User: The target is a bacterial ArsR family transcriptional regulator.

Target sequence: MSRPAAGGDIFQAIADPTRRALLDRLRDGEQPVKQLAEPFAMSLPAISQHLQVLCEVGLVTQRREGRQRLYQLNPAPLKQVSEWVSHYEQFWQEKLAALGAYLENNRCSED

Starting minibinder: DDDDDEEMEELLEKIRILAKKNGEEEFFEILAWLYRILKKFYPKKFMKKFKRFFKIFYKILKILS

Predicted structure:
């Protein structure tokens, strides 16, 4: 059973700071796991587990090149999350307008 | 342009301070990270809605703090 890509699975994937740091390293191009792992005090299997999570949600793709796997960032699911956040923009503007009206009615409105 | 980017980073830092005071730091950090990574891949017209969200978020946090 799959959930809609409205941000749930993807947001949980990027909620982990290690996974965000991995995506940051992939921002400028594809890389093998050994190169991705260099700045982390973690084993290669541990980094590979994080990359597997990112692959499962579609944020990272992999291809085999000889004996290496190369990993590449796919930004499209992140764009979908940003669109979901933009939906909240309208919600927040409505809350600001309601708050402004409340403040005018219940205390001095001039500043 | 480069002035908009500096202005945005100043705004993000102001929001970070207020989000910490209001217990929203983790949520904010994810969203700020999302903004910075998407900026690499998408044009300024697409990013404009995300910038507006942060301006609204800042105003709300100021009122609540």
């Amino acid at each position: 059973m799959s959930r809609p890509a409205a941000g749930g699975d993807i947001f949980q994937a990027i909620a982990d700071p290690t996974r965000r740091a991995l995506l940051d390293r992939l921002r400028d191009g594809e890389q093998p796991v050994k190169q991705l792992a260099e700045p982390f005090a973690m084993s290669l299997p541990a980094i590979s587990q994080h990359l597997q999570v990112l692959c499962e949600v579609g944020l990272v793709t992999q291809r085999r090149e000889g004996r290496q796997r190369l990993y590449q960032l796919n930004p499209a699911p992140l764009k979908q999350v940003s669109e979901w956040v933009s939906h909240y923009e309208q919600f927040w503007q409505e809350k600001l307008a309601a708050l402004g009206a409340y403040l005018e009615n219940n205390r001095c409105s001039e500043d | 342009d480069d002035d908009d980017d500096e202005e945005m980073e100043e705004l993000l830092e102001k929001i970070r301070i207020l989000a910490k005071k209001n217990g929203e730091e983790e949520f904010f950090e994810i969203l700020a990270w999302l903004y910075r990574i998407l900026k690499k891949f998408y044009p300024k017209k697409f990013m404009k809605k995300f910038k507006r969200f942060f301006k609204i978020f800042y105003k709300i946090l100021k009122i609540l703090s």

Every structure and outcome here is a computed prediction, with no laboratory measurement behind it. What does I37M+L38V+F46Y do to the binder?

Advisor: This mutant ranks about level with the starting design, which remains the incumbent. In binder helix 2, I37 lies against the target's L23, L73 and L78, while the longer methionine meets R27 and L73. Shortening L38 to valine gives up target K79 and leaves only a graze of L78. In helix 3, tyrosine at 46 touches target K79 as phenylalanine does. New hydrogen bonds from binder Y42 to the backbone of target P75 and A76 may offset the lost packing.

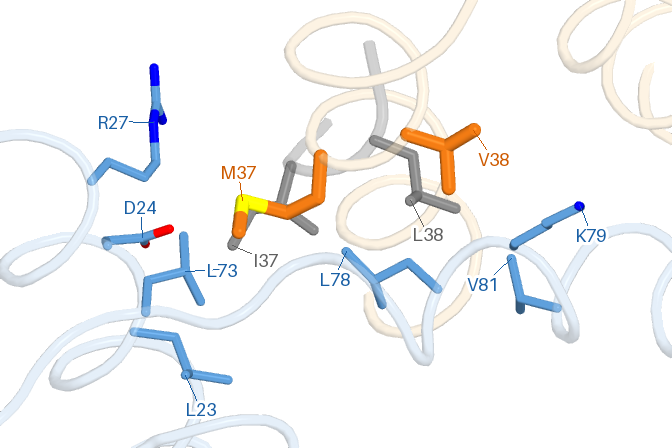
I37M and L38V are shown near target L23, R27, L73, L78 and K79, with old side chains in gray, new ones in orange and target residues in blue. Dashes in these pictures mark polar contacts in a single prediction; the text follows the consensus of the predictions, so the two can differ.

User: What about F41N?

Advisor: F41N is predicted to diminish binding sharply. The phenylalanine, in helix 2, rests against target R27, L73 and P75. With asparagine there, the binder cannot be placed reliably, so there are no new contacts to read. A small polar amide is probably a poor replacement for a ring covering leucine, proline and the hydrocarbon stem of arginine.

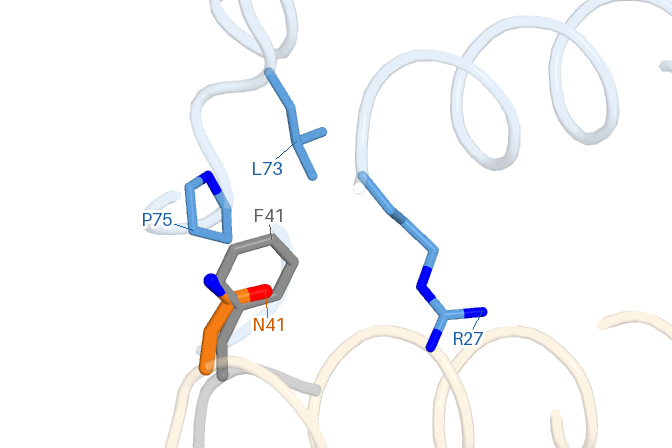
The F41N site is shown with target R27, L73 and P75.

User: How does L34W+F41M+F46Y fare?

Advisor: Its rank is essentially unchanged, so it is not kept. L34 in helix 2 touches target L78, V81 and S82. Tryptophan loses S82 but reaches I10, F11 and I14 and hydrogen bonds to the L78 backbone. Binder M41 keeps target L73 and P75 without R27, and Y46 touches S82 as well as K79. Gains and losses may cancel, though the three effects cannot be separated.

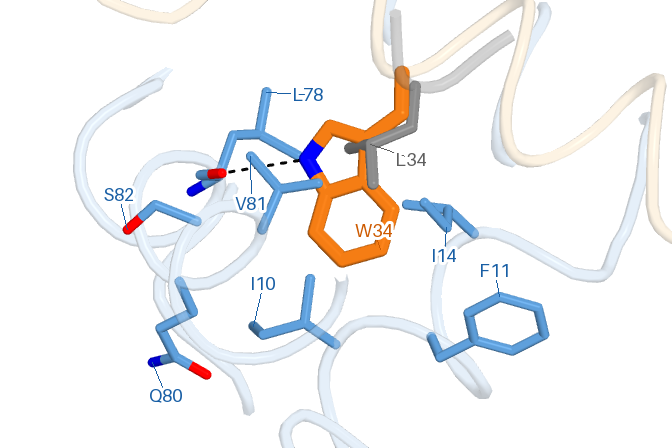
L34W is shown among target I10, F11, I14, L78, V81 and S82.

User: And F27M+F41Y+F46P?

Advisor: Predicted binding stays about the same. In helix 2, methionine at 27 retains the phenylalanine's contact with target F11 and adds W84 and Y88. Binder Y41 holds target L73 and P75 but loses R27. Proline at 46 leaves target K79 and finds no lasting partner, which suggests that a ring there is dispensable, at least in this combination.

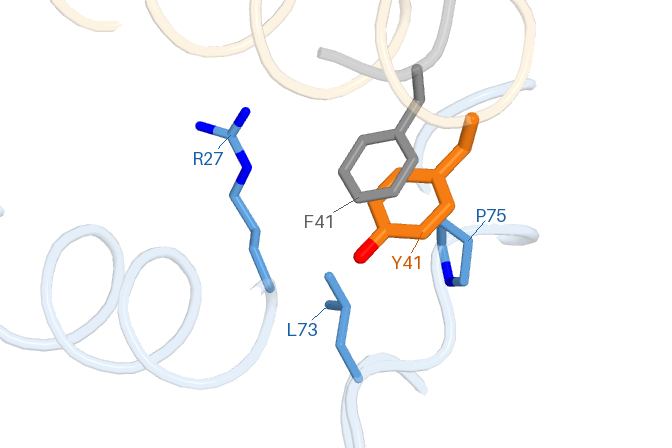
F41Y is shown beside target R27, L73 and P75.

User: What happens with W33S?

Advisor: The mutant ranks far lower than the incumbent. W33 in helix 2 sits among target I14, R20, L23, D24 and L78, and hydrogen bonds to D24. The serine version yields no trustworthy arrangement of the complex. Tryptophan combines a broad nonpolar face with an NH donor, and serine is presumably too small to fill the same space.

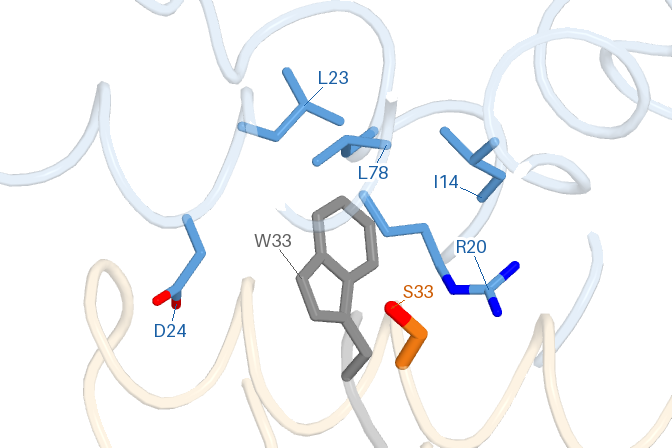
The W33S site is shown with target I14, R20, L23, D24 and L78.

User: What does I56W do?

Advisor: It makes no appreciable difference to the ranking. I56 in helix 3 touches target E89 and Q93, whereas tryptophan touches E89 and W92. The larger side chain seems to trade one neighbor for another, and the incumbent stays.

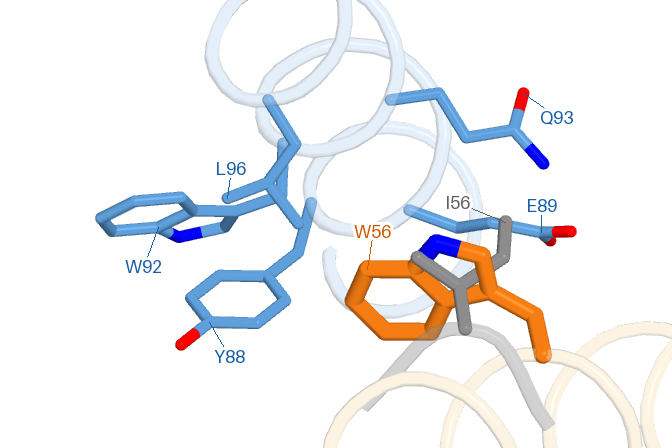
I56W is shown near target E89, W92 and Q93.

User: And W33E?

Advisor: This mutant is predicted to bind much worse. Glutamate still reaches target I14, R20 and L23, but it loses L78 and the hydrogen bond to D24. It also puts a negative charge beside that aspartate, so repulsion probably adds to the cost of removing the ring. A new salt bridge from binder E26 to target R3 does not make up for it.

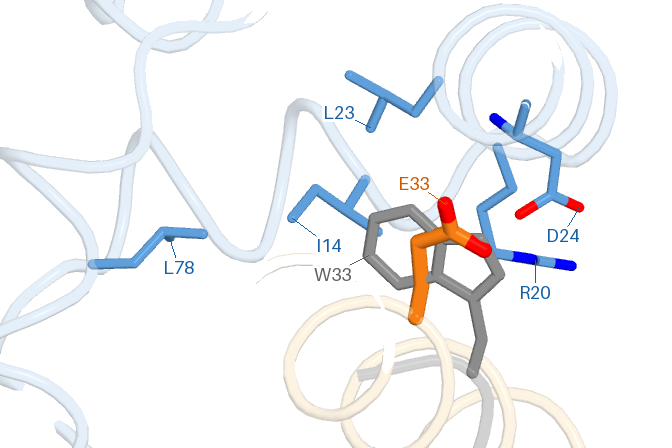
W33E is shown with target I14, R20, L23, D24 and L78.

User: How does L34V+I37M+I56R compare?

Advisor: It ranks higher and becomes the incumbent. Binder V34 keeps target L78 and V81 while giving up S82. M37 keeps target L23 and L78 and exchanges L73 for R27, and R56 retains Q93 but not E89. Elsewhere, binder F27 moves from target F11 to W84 and Y88, and binder L31 also meets W84, although the salt bridge from binder K40 to target D28 disappears. Helix 2 may settle more favorably against those aromatic residues, but no single substitution can take the credit.

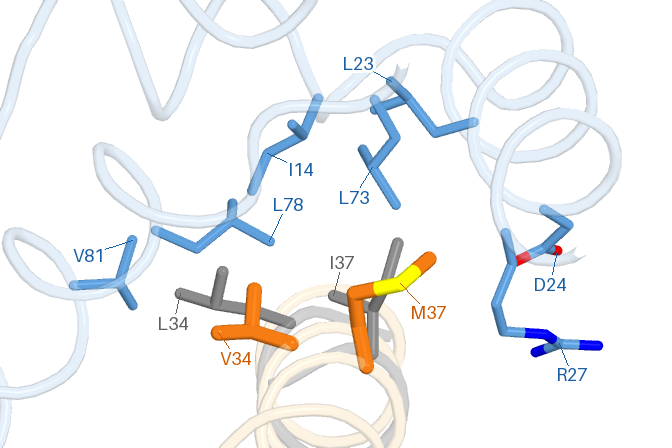
L34V and I37M are shown with target L23, R27, L73, L78 and V81.

User: On that background, what does F41Q do?

Advisor: F41Q is predicted to diminish binding. Of the phenylalanine's target partners, R27, L73 and P75, glutamine keeps only P75, and binder K40 also loses touch with R27. Together with the asparagine result, this suggests that the patch needs more nonpolar surface than an amide side chain offers.

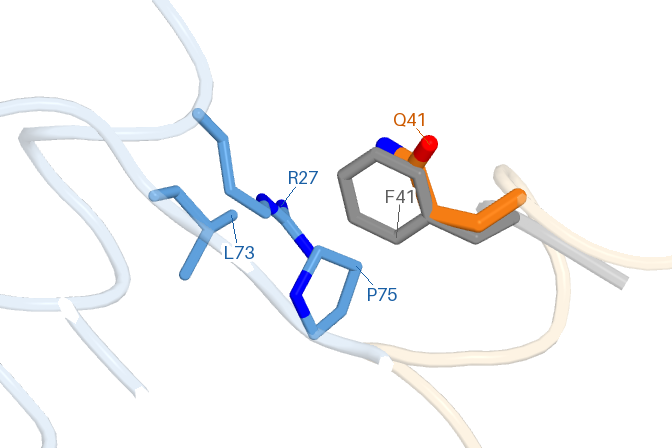
F41Q is shown beside target R27, L73 and P75.

User: What about I63L?

Advisor: The ranking hardly moves. On this background, neither isoleucine nor leucine at this position near the end of helix 3 makes a consistent contact with the target, so the swap appears to have little to act on.

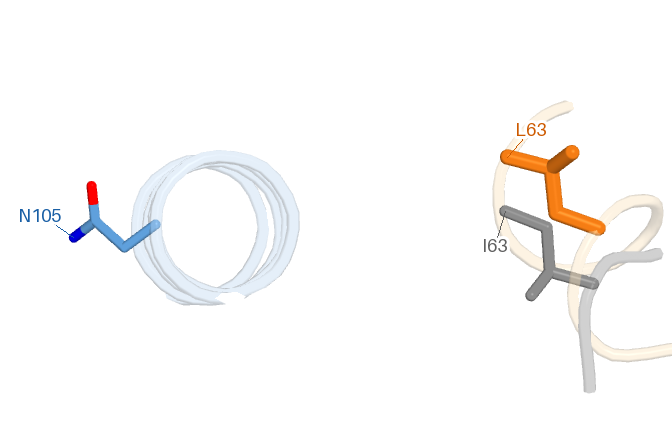
I63L is shown with target N105.

User: How does I30Y turn out?

Advisor: It ranks far lower. I30 in helix 2 nestles against target F11, I14 and A15, and tyrosine touches the same residues, so those contacts alone do not explain the drop. However, binder F27 loses target Y88 and binder L31 loses target W84. One possibility is that the bulky ring fits poorly and nudges this part of the helix away.

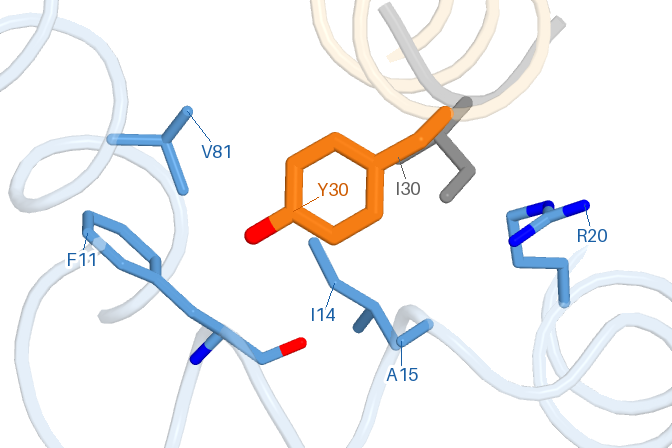
I30Y is shown near target F11, I14 and A15.

User: And M37N?

Advisor: Much worse binding is predicted. Binder M37 lies against target L23, R27 and L78, while asparagine only brushes D24, R27 and L78. Binder F41 also loses target R27, and F46 loses S82. The shorter, polar side chain probably leaves the two leucines poorly covered, whereas isoleucine and methionine both offer suitable nonpolar bulk.

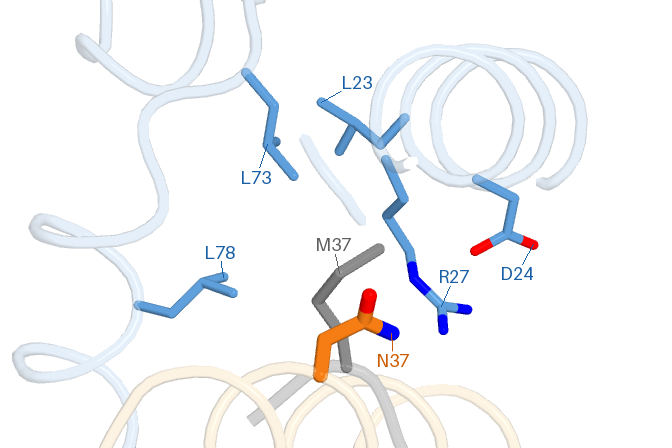
M37N is shown among target L23, D24, R27 and L78.

User: What is the effect of Y42H?

Advisor: Y42H ranks lower than the incumbent. From the loop between helices 2 and 3, Y42 leans on target P75 and K79. Histidine keeps only K79, and farther away binder R52 loses its salt bridge to target E89. The smaller, more polar ring may be less able to cover the proline.

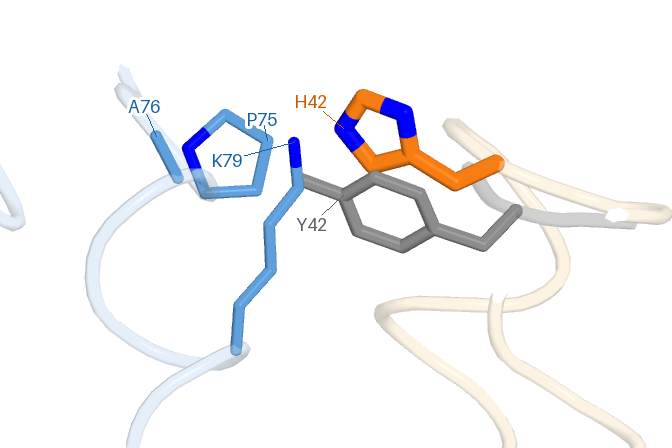
Y42H is shown with target P75, A76 and K79.

User: What is the effect of Y42W?

Advisor: Y42W is predicted to boost binding, and it is carried forward into the incumbent. Tryptophan meets target P75 and K79 just as tyrosine does, so no new partner accounts for the gain. Its broader ring may cover the proline and the lysine's hydrocarbon stem more fully. That reading fits the order here, with histidine below tyrosine and tryptophan above it.

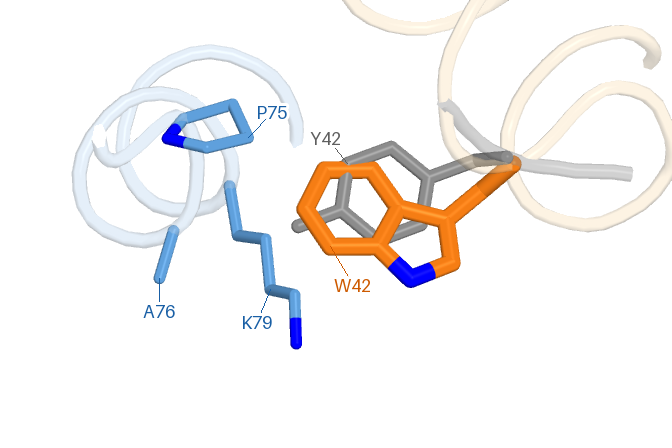
Y42W is shown with target P75, A76 and K79.

User: What does F46Y do by itself?

Advisor: It leaves predicted binding about where it is. Both rings lie against target K79 and S82, and the added hydroxyl brings no evident new interaction. The incumbent keeps F46.

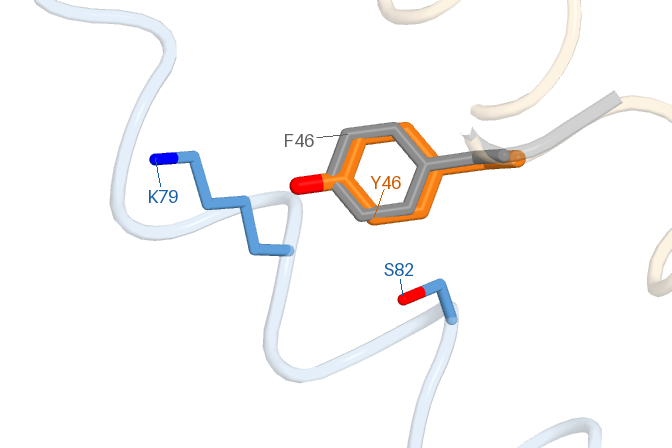
F46Y is shown beside target K79 and S82.

User: And I30T+F46Y+I63L?

Advisor: This mutant ranks roughly even with the incumbent and is not adopted. Binder T30 keeps target F11 and I14, loses A15 and gains a hydrogen bond to R20. Y46 again touches target K79 and S82, while L63 settles on target L99, where isoleucine only skims L96 and L99. Threonine is compact and branched like isoleucine, which may be why it is tolerated where tyrosine is not, though the accompanying substitutions could mask a cost.

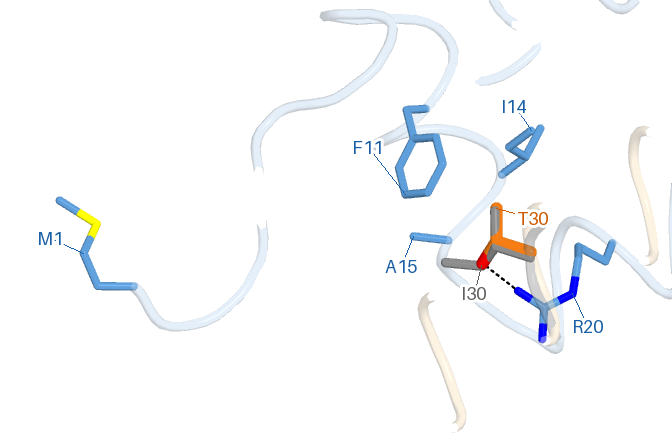
I30T is shown near target F11, I14, A15 and R20.

User: Which design comes out best overall?

Advisor: The best carries L34V+I37M+Y42W+I56R. It ranks far higher than the starting design, and its interface is predicted with confidence.

Final sequence: DDDDDEEMEELLEKIRILAKKNGEEEFFEILAWVYRMLKKFWPKKFMKKFKRFFKRFYKILKILS

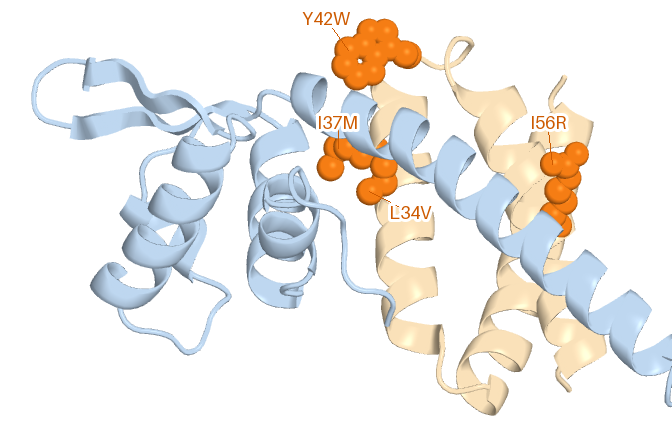
The whole final complex is shown with the target in pale blue, the binder in pale orange and the side chains of L34V+I37M+Y42W+I56R as orange spheres.

User: What does this target want from a binder?

Advisor: The predictions favor a largely nonpolar face on helix 2, built around binder positions 30, 33, 37 and 41. Position 33 suits tryptophan, which covers target I14, L23 and L78 while hydrogen bonding to D24. Position 30 suits a compact side chain such as isoleucine against target F11 and I14. At 37, methionine or isoleucine covers target L23 and L78. At 41, phenylalanine spans target R27, L73 and P75, with methionine and tyrosine tolerated in combinations. In the loop, tryptophan is the favored ring at 42, over target P75 and K79.

In the best model, binder F27 and L31 extend the interface to target W84. Helix 3 adds F50 and F53 on target V85, I60 on W92 and L96, and a salt bridge from R52 to E89, although no substitution tests those helix 3 residues. Binder positions 34, 46, 56 and 63 appear more permissive, and V34 and R56 are favored only as a set with M37.

The predictions argue against serine or a negative charge at 33, a bulky ring at 30, polar amides at 37 or 41, and the smaller histidine ring at 42.